# Fitting a helical minibinder to a bZIP domain-containing protein

This site posed the problem of covering a long, greasy stripe bordered by charges. The target, a bZIP domain-containing protein from Vibrionaceae, presented a helix with leucines and isoleucines among arginines and glutamates, plus a separate hydrophobic patch earlier in its chain. All structures and binding effects here were computed rather than measured, so they are plausible guesses at best.

Target sequence: MSSEITQALEQAINSLVAEGKEPSVALIKSRLADPLPMPLIIKALQAWKKNAKVPKIEKKEPTISMEERVKQLEQQIAALTARIEQLENS

Starting 87-residue binder: SAEEIQEEVIDLQEDIVALFQYALDNQEARKEAAEEIDILLGEVREKLKILFAEDDPDVLKMAEALESIRESQMDLARRLKRIIANQ

The predicted pose of the binder on its target:
């Protein structure tokens, strides 16, 4: 099941690249036969931009504790808050 | 189990962070991202209701931390919508 999702995302991105189009979430969504959650499409697109390959999409078991993940979420929220404040003030 | 629901909430909140990051990097995607964020925040709220029904103090302590994160994400979502409306 997850390899089918990876294959669909890879095929969508590769077809866009073959047509000379820059992959985007909207274009990838339009090429998918079945809808996929937007966070999954974003992950595939970001990974493609980094290394020009669609990574294998699997639900991974976390390797760090819940407490550490919560701490990371709090840090990420602080960073997002700063970025949003910049947009509000620009 | 309570632990499984905690994991699901954390997974959802991590997805919401990714949606915020994408929206802030891509102006054209902000409206769609904001709509998805609202859906996921609704799911977070419903799962937290289950955790707050528990009697275990450790579950409640984690639920409080996750609720604080949900409140912050709700605030960011409201501010993002305001930015979208002003574009």
């Amino acid at each position: 099941m997850s390899s089918e999702i990876t294959q669909a995302l890879e095929q969508a991105i590769n077809s866009l690249v073959a047509e000379g189009k820059e992959p985007s979430v909207a274009l990838i969504k339009s090429r998918l036969a079945d809808p996929l959650p937007m966070p999954l499409i974003i992950k595939a697109l970001q990974a493609w931009k980094k290394n020009a390959k669609v990574p294998k999409i699997e639900k991974k078991e976390p390797t760090i504790s819940m407490e550490e993940r919560v701490k990371q979420l709090e840090q990420q929220i602080a960073a997002l808050t700063a970025r949003i404040e910049q947009l509000e003030n620009s | 189990s309570a632990e499984e629901i905690q994991e699901e909430v954390i997974d959802l909140q991590e997805d919401i962070v990714a949606l915020f990051q994408y929206a802030l990097d891509n102006q054209e995607a902000r409206k769609e991202a904001a709509e998805e964020i609202d859906i996921l925040l609704g799911e977070v709220r419903e799962k937290l209701k289950i955790l707050f029904a528990e009697d275990d103090p450790d579950v409640l302590k984690m639920a409080e931390a996750l609720e604080s994160i949900r409140e912050s994400q709700m605030d960011l979502a409201r501010r993002l919508k305001r930015i979208i409306a002003n574009q």

Binder helices 1 and 3 followed the long target helix from M66 to E88, while helices 1 and 2 met the patch around target M38. Each mutant was built on and compared with the template, meaning the best design so far.

## 1. L24W and A65I

Together, L24W and A65I were predicted to leave binding about the same. In helix 1, tryptophan kept leucine's contacts with target R83 and I84 and reached L87, while isoleucine in helix 3 only grazed target V70 and E74. The extra bulk brought no clear benefit, so the starting design remained the template.

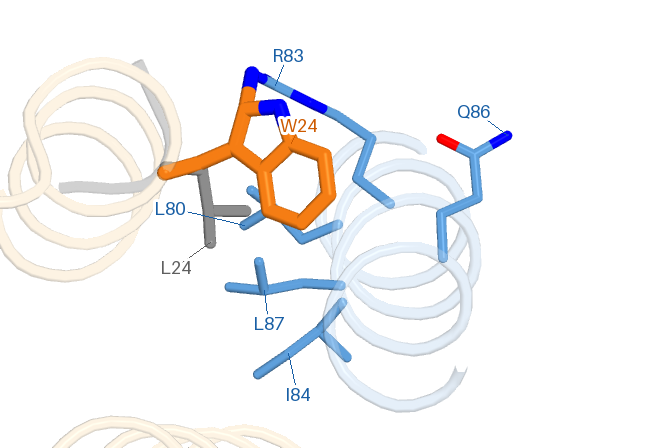
L24W beside target R83, I84 and L87, with the old side chain gray, the new one orange and target residues blue. These views use one predicted model apiece and draw its polar contacts as dashes; some don't hold up in repeat predictions, and the text doesn't count them.

## 2. R82K

R82K made little difference to predicted binding. Lysine kept the positive charge in helix 3 but lost arginine's salt bridge to target E88, suggesting that this pairing was dispensable.

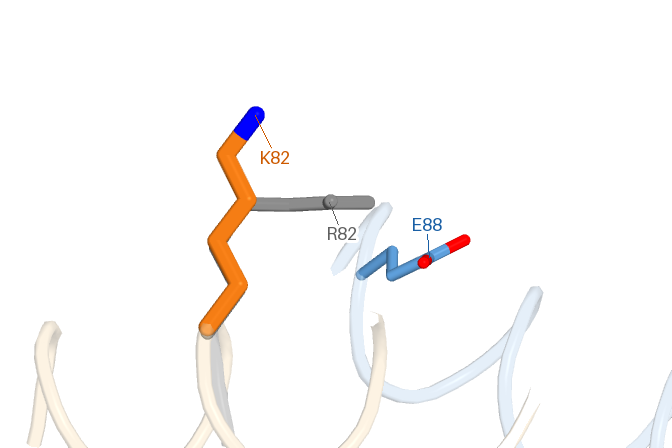
R82K beside target E88.

## 3. V9I

Modelled binding held steady with V9I. Neither side chain at this helix 1 position made a lasting target contact, so the added carbon apparently had nothing to offer the interface.

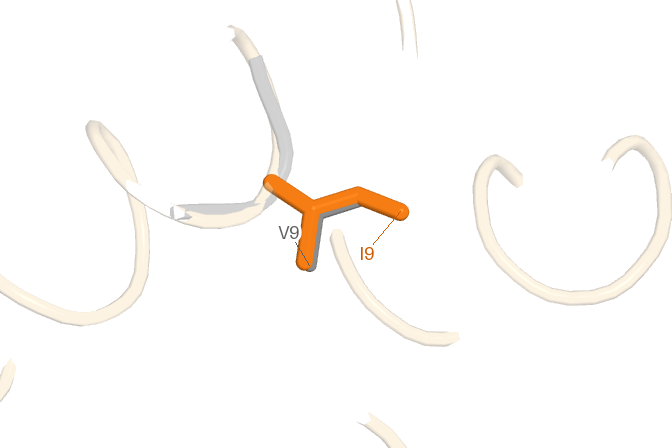
V9I, with no target residue close enough to draw.

## 4. A33M

A33M was predicted neither to boost nor to diminish binding. Methionine reached from helix 2 to rest against target M38, which alanine had only brushed. Binder Y22 meanwhile gave up that same residue, so contacts seem to have been merely redistributed.

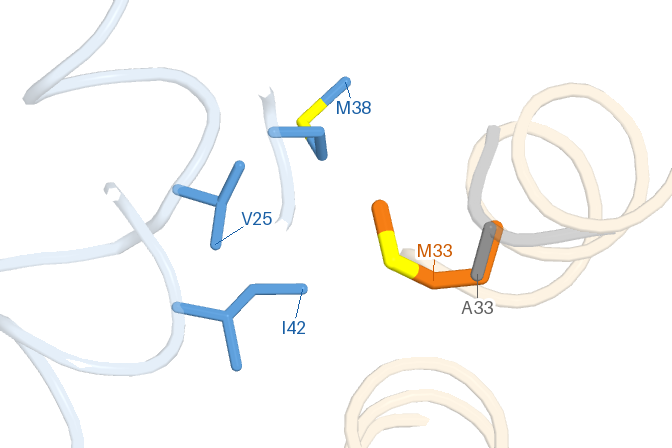
A33M near target V25, M38 and I42.

## 5. D15V and R82H

Pairing D15V with R82H left predicted binding essentially unchanged. Valine in helix 1 lay against target P39, as aspartate had. Histidine at binder position 82 lost the bridge to target E88, echoing the tolerated lysine swap.

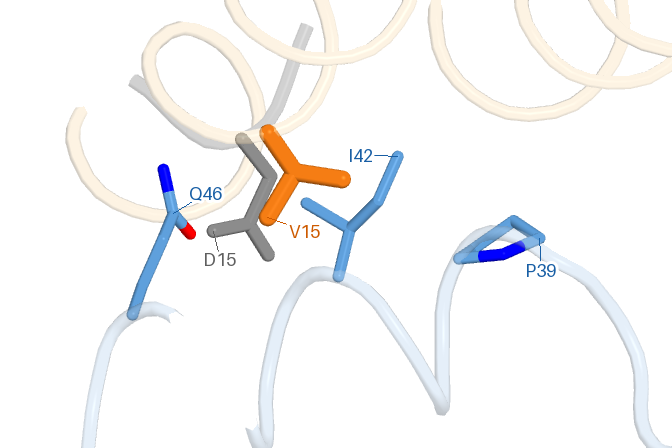
D15V near target P39, I42 and Q46.

## 6. L19F

L19F had no clear effect on computed binding. The ring in helix 1 retained target P39 and I42 but let go of M38. Binder D11 and E14 gained salt bridges to target K50, while binder E32 lost its bridge to target K29, perhaps an even trade.

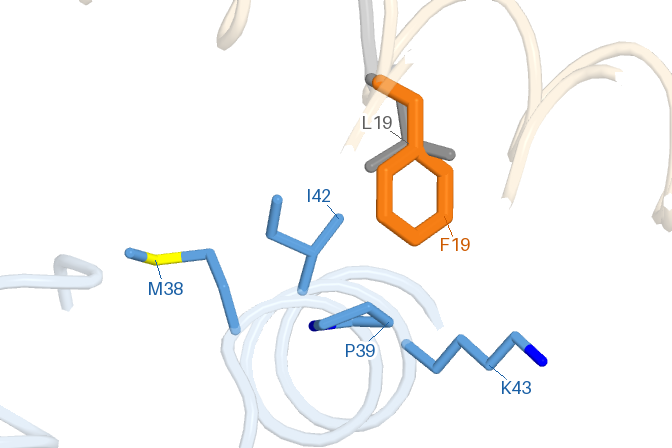
L19F among target M38, P39, I42 and K43.

## 7. D15V and I69Y

The mutant carrying D15V and I69Y was expected to bind much like the template. Valine again met target P39. In helix 3, tyrosine preserved isoleucine's contacts with target L73, E74 and I77 and added V70, so there appeared to be room for a ring, though no evident reward.

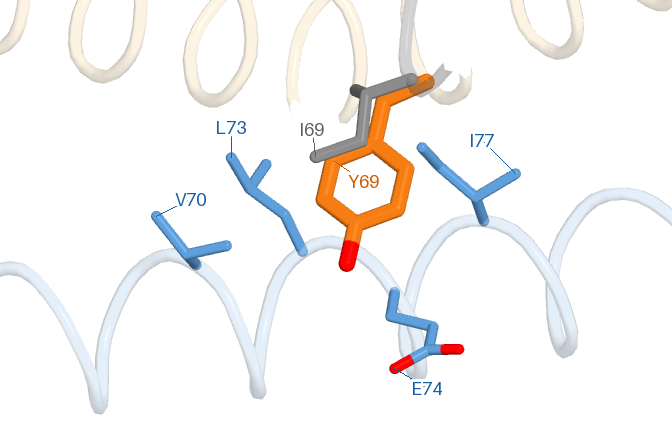
I69Y beside target V70, L73, E74 and I77.

## 8. Q13R and Y22F

Q13R and Y22F, both in helix 1, were predicted to diminish binding and were dropped. Arginine still touched target L73, while phenylalanine kept target V25 and I42 but lost M38. Either the missing hydroxyl or the new positive charge could have been responsible, since neither swap was tried alone.

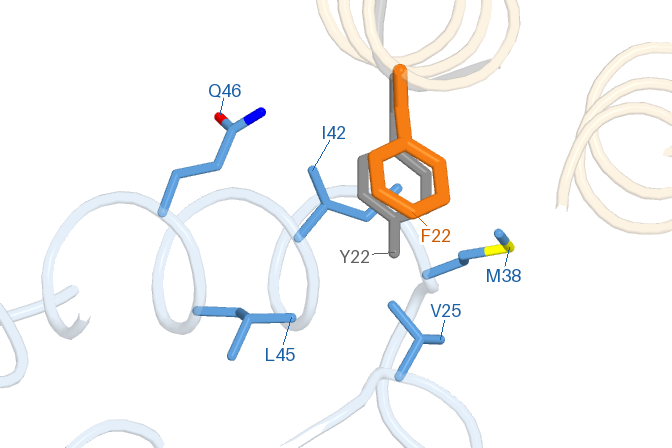
Y22F near target V25, M38 and I42.

## 9. R30G

R30G was predicted to boost binding, and this mutant became the template. Arginine in helix 2 had only skimmed target L87, glycine made no stable contact, and binder L76 lost target L80. These contacts do not explain the gain, though removing a long, charged side chain may have let the helices settle differently.

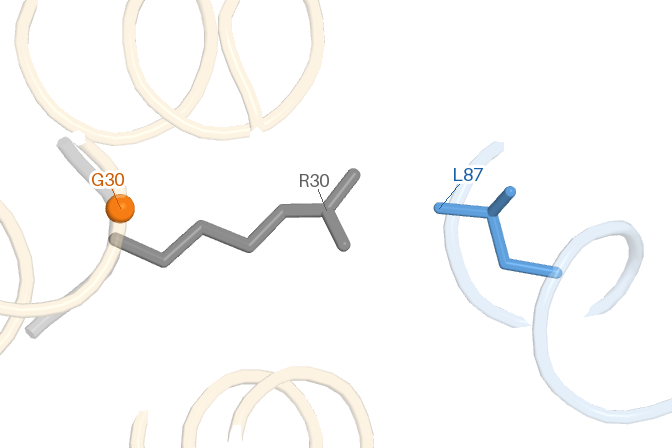
R30G near target L87.

## 10. L24M

On the new template, L24M left modelled binding about level. Flexible methionine kept target R83 and I84 and added L80 and L87. As with tryptophan, wider coverage from this position brought no apparent advantage, and leucine stayed.

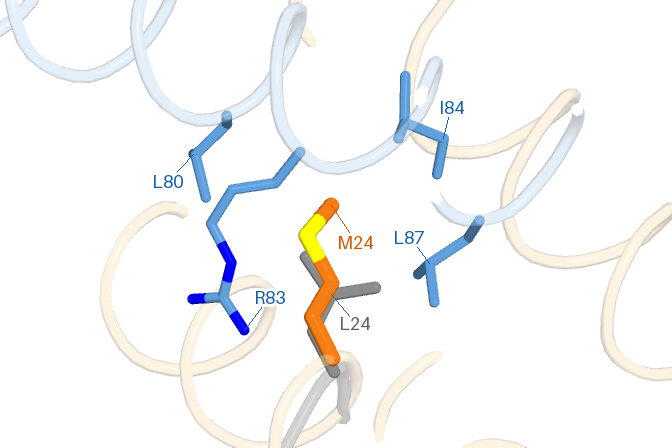
L24M beside target L80, R83, I84 and L87.

## 11. D25E and R79N

Combining D25E with R79N was predicted to diminish binding. In helix 1, the longer glutamate lost aspartate's salt bridge to target R83. In helix 3, asparagine still touched target I84 but could not replace arginine's bridge to target E88. Losing charge pairing at this end plausibly hurt, although the blame cannot be divided between the swaps.

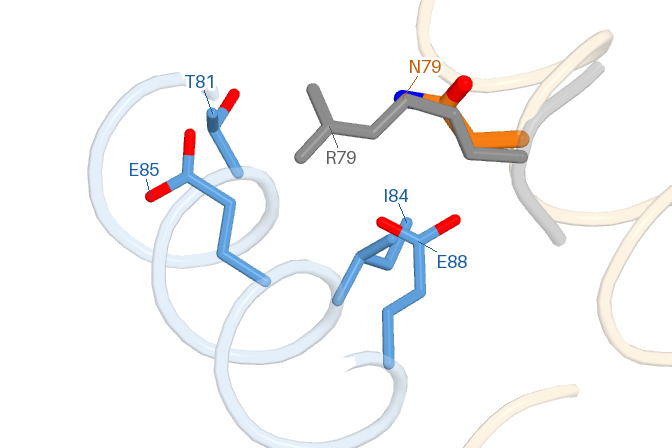
R79N near target T81, I84, E85 and E88.

## 12. E36R and L76D

Predicted binding hardly moved with E36R and L76D. Arginine in helix 2 gave up glutamate's contact with target M38. Aspartate in helix 3 kept leucine's neighbours, target T81 and I84, and hydrogen-bonded to the threonine, which may have offset the cost of placing a charge beside the greasy stripe.

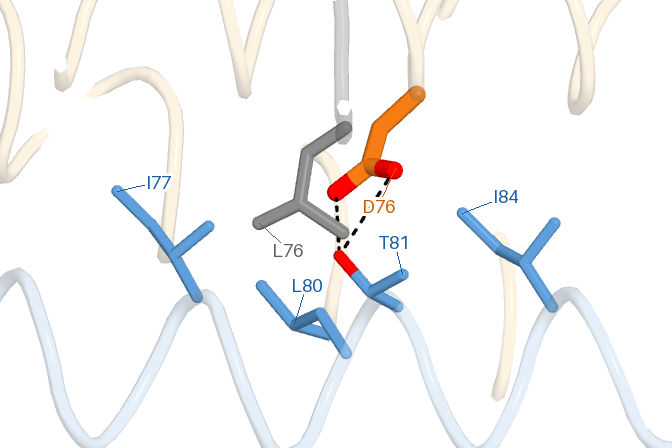
L76D among target I77, L80, T81 and I84.

## 13. E14K and V17G

The helix 1 swaps E14K and V17G were predicted to diminish binding. Reversing the charge broke the salt bridge to target R69 and loosened contact with L73. Glycine scarcely reached target Q76 and L80, which valine had covered, and may also have destabilized the helix.

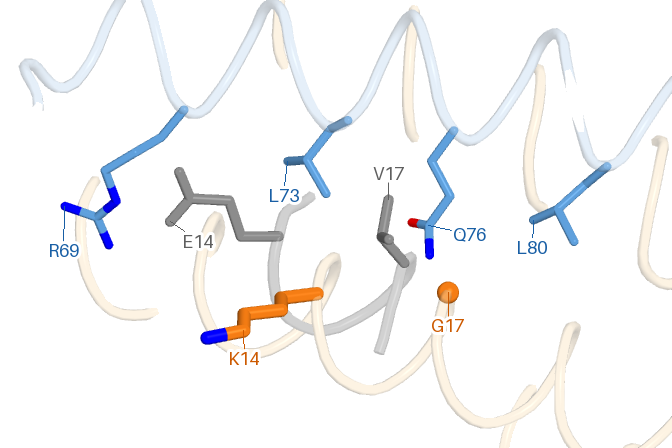
V17G and E14K facing target R69, L73, Q76 and L80.

## 14. E7W and E14Q

With E7W and E14Q, computed binding stayed near the template's, and neither was kept. Both helix 1 positions lost their salt bridges to target R69. However, tryptophan lay across target P62, M66 and R69, while glutamine retained target L73 and hydrogen-bonded to Q76, possibly compensating. A lost bridge alone therefore seems an incomplete explanation for the previous mutant.

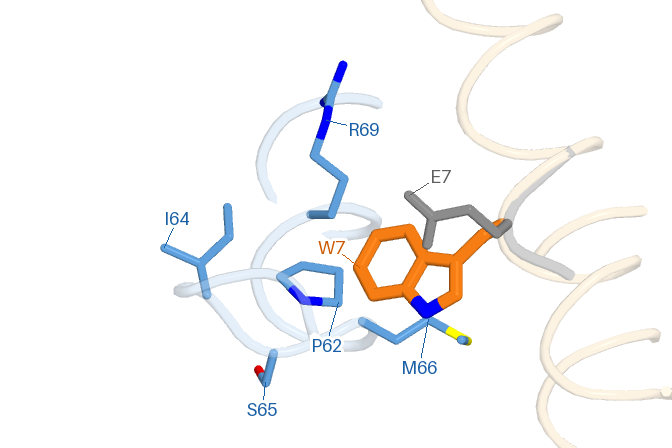
E7W near target P62, M66 and R69, with the old binder laid onto the new pose.

## 15. K47G and E71M

K47G and E71M were jointly predicted to boost binding, and both joined R30G in the template. Neither position, in helices 2 and 3 respectively, had a steady target partner before or after. The contacts leave the gain unexplained, though an effect on the binder's own fold is possible.

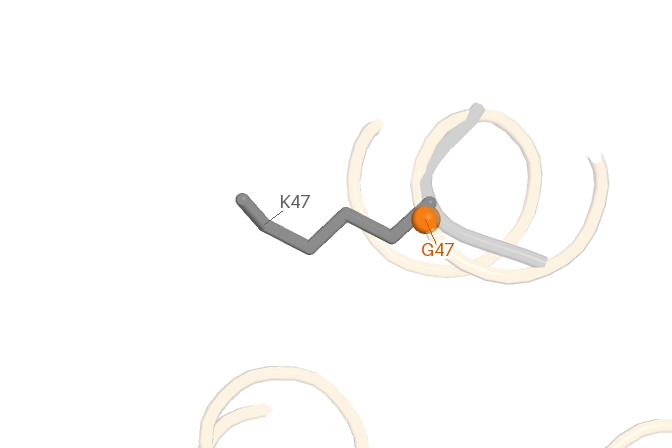
K47G, with the old binder superposed on the new pose and no target residue near enough to draw.

## 16. I5T and I39V

Adding I5T and I39V was predicted to boost binding, and both were carried forward. These positions in helices 1 and 2 made no lasting target contact in either form. Elsewhere, binder E3 gained target M66, binder D15 hydrogen-bonded to the backbone of target M38, and binder Y22 regained target V25. One or both smaller side chains may have helped the bundle reseat.

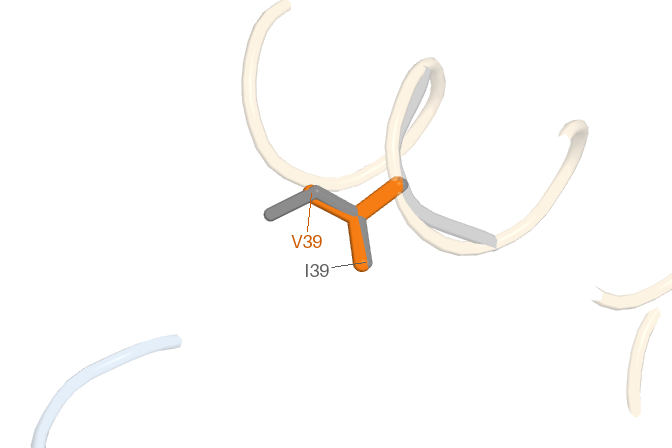
I39V, with the old binder overlaid on the new pose and no target residue within drawing range.

## The final design and what the target wants

Mutant 16 was the best overall, carrying I5T, R30G, I39V, K47G and E71M. It was predicted to bind far better than the start, with a confidently modelled interface.

Final sequence: SAEETQEEVIDLQEDIVALFQYALDNQEAGKEAAEEIDVLLGEVREGLKILFAEDDPDVLKMAEALESIRMSQMDLARRLKRIIANQ

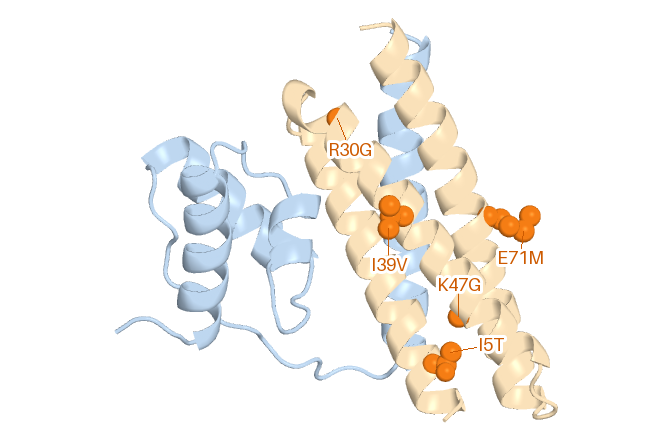
The final complex, with the target pale blue, the binder pale orange and side chains that differ from the start as orange spheres.

The predictions favored keeping a nonpolar core along the long target helix, supplied by binder I10, V17, F20, L24, M62, I69, L76 and I83. Complementary charges flanked it: binder E7, D11 and E14 faced target R69, binder D25 faced target R83, and binder R79 and R82 faced target E88. At the separate patch, binder A18, L19 and Y22 covered hydrophobic surface, while binder E36 and E43 paired with target K29.

Binder R82 appeared replaceable, and extra interface bulk earned nothing clear. The predictions disfavored Q13R with Y22F, D25E with R79N, and E14K with V17G, which argues against stripping side-chain cover or salt bridges without compensation. They favored preserving the contacting side chains and adjusting positions with little or no direct target contact.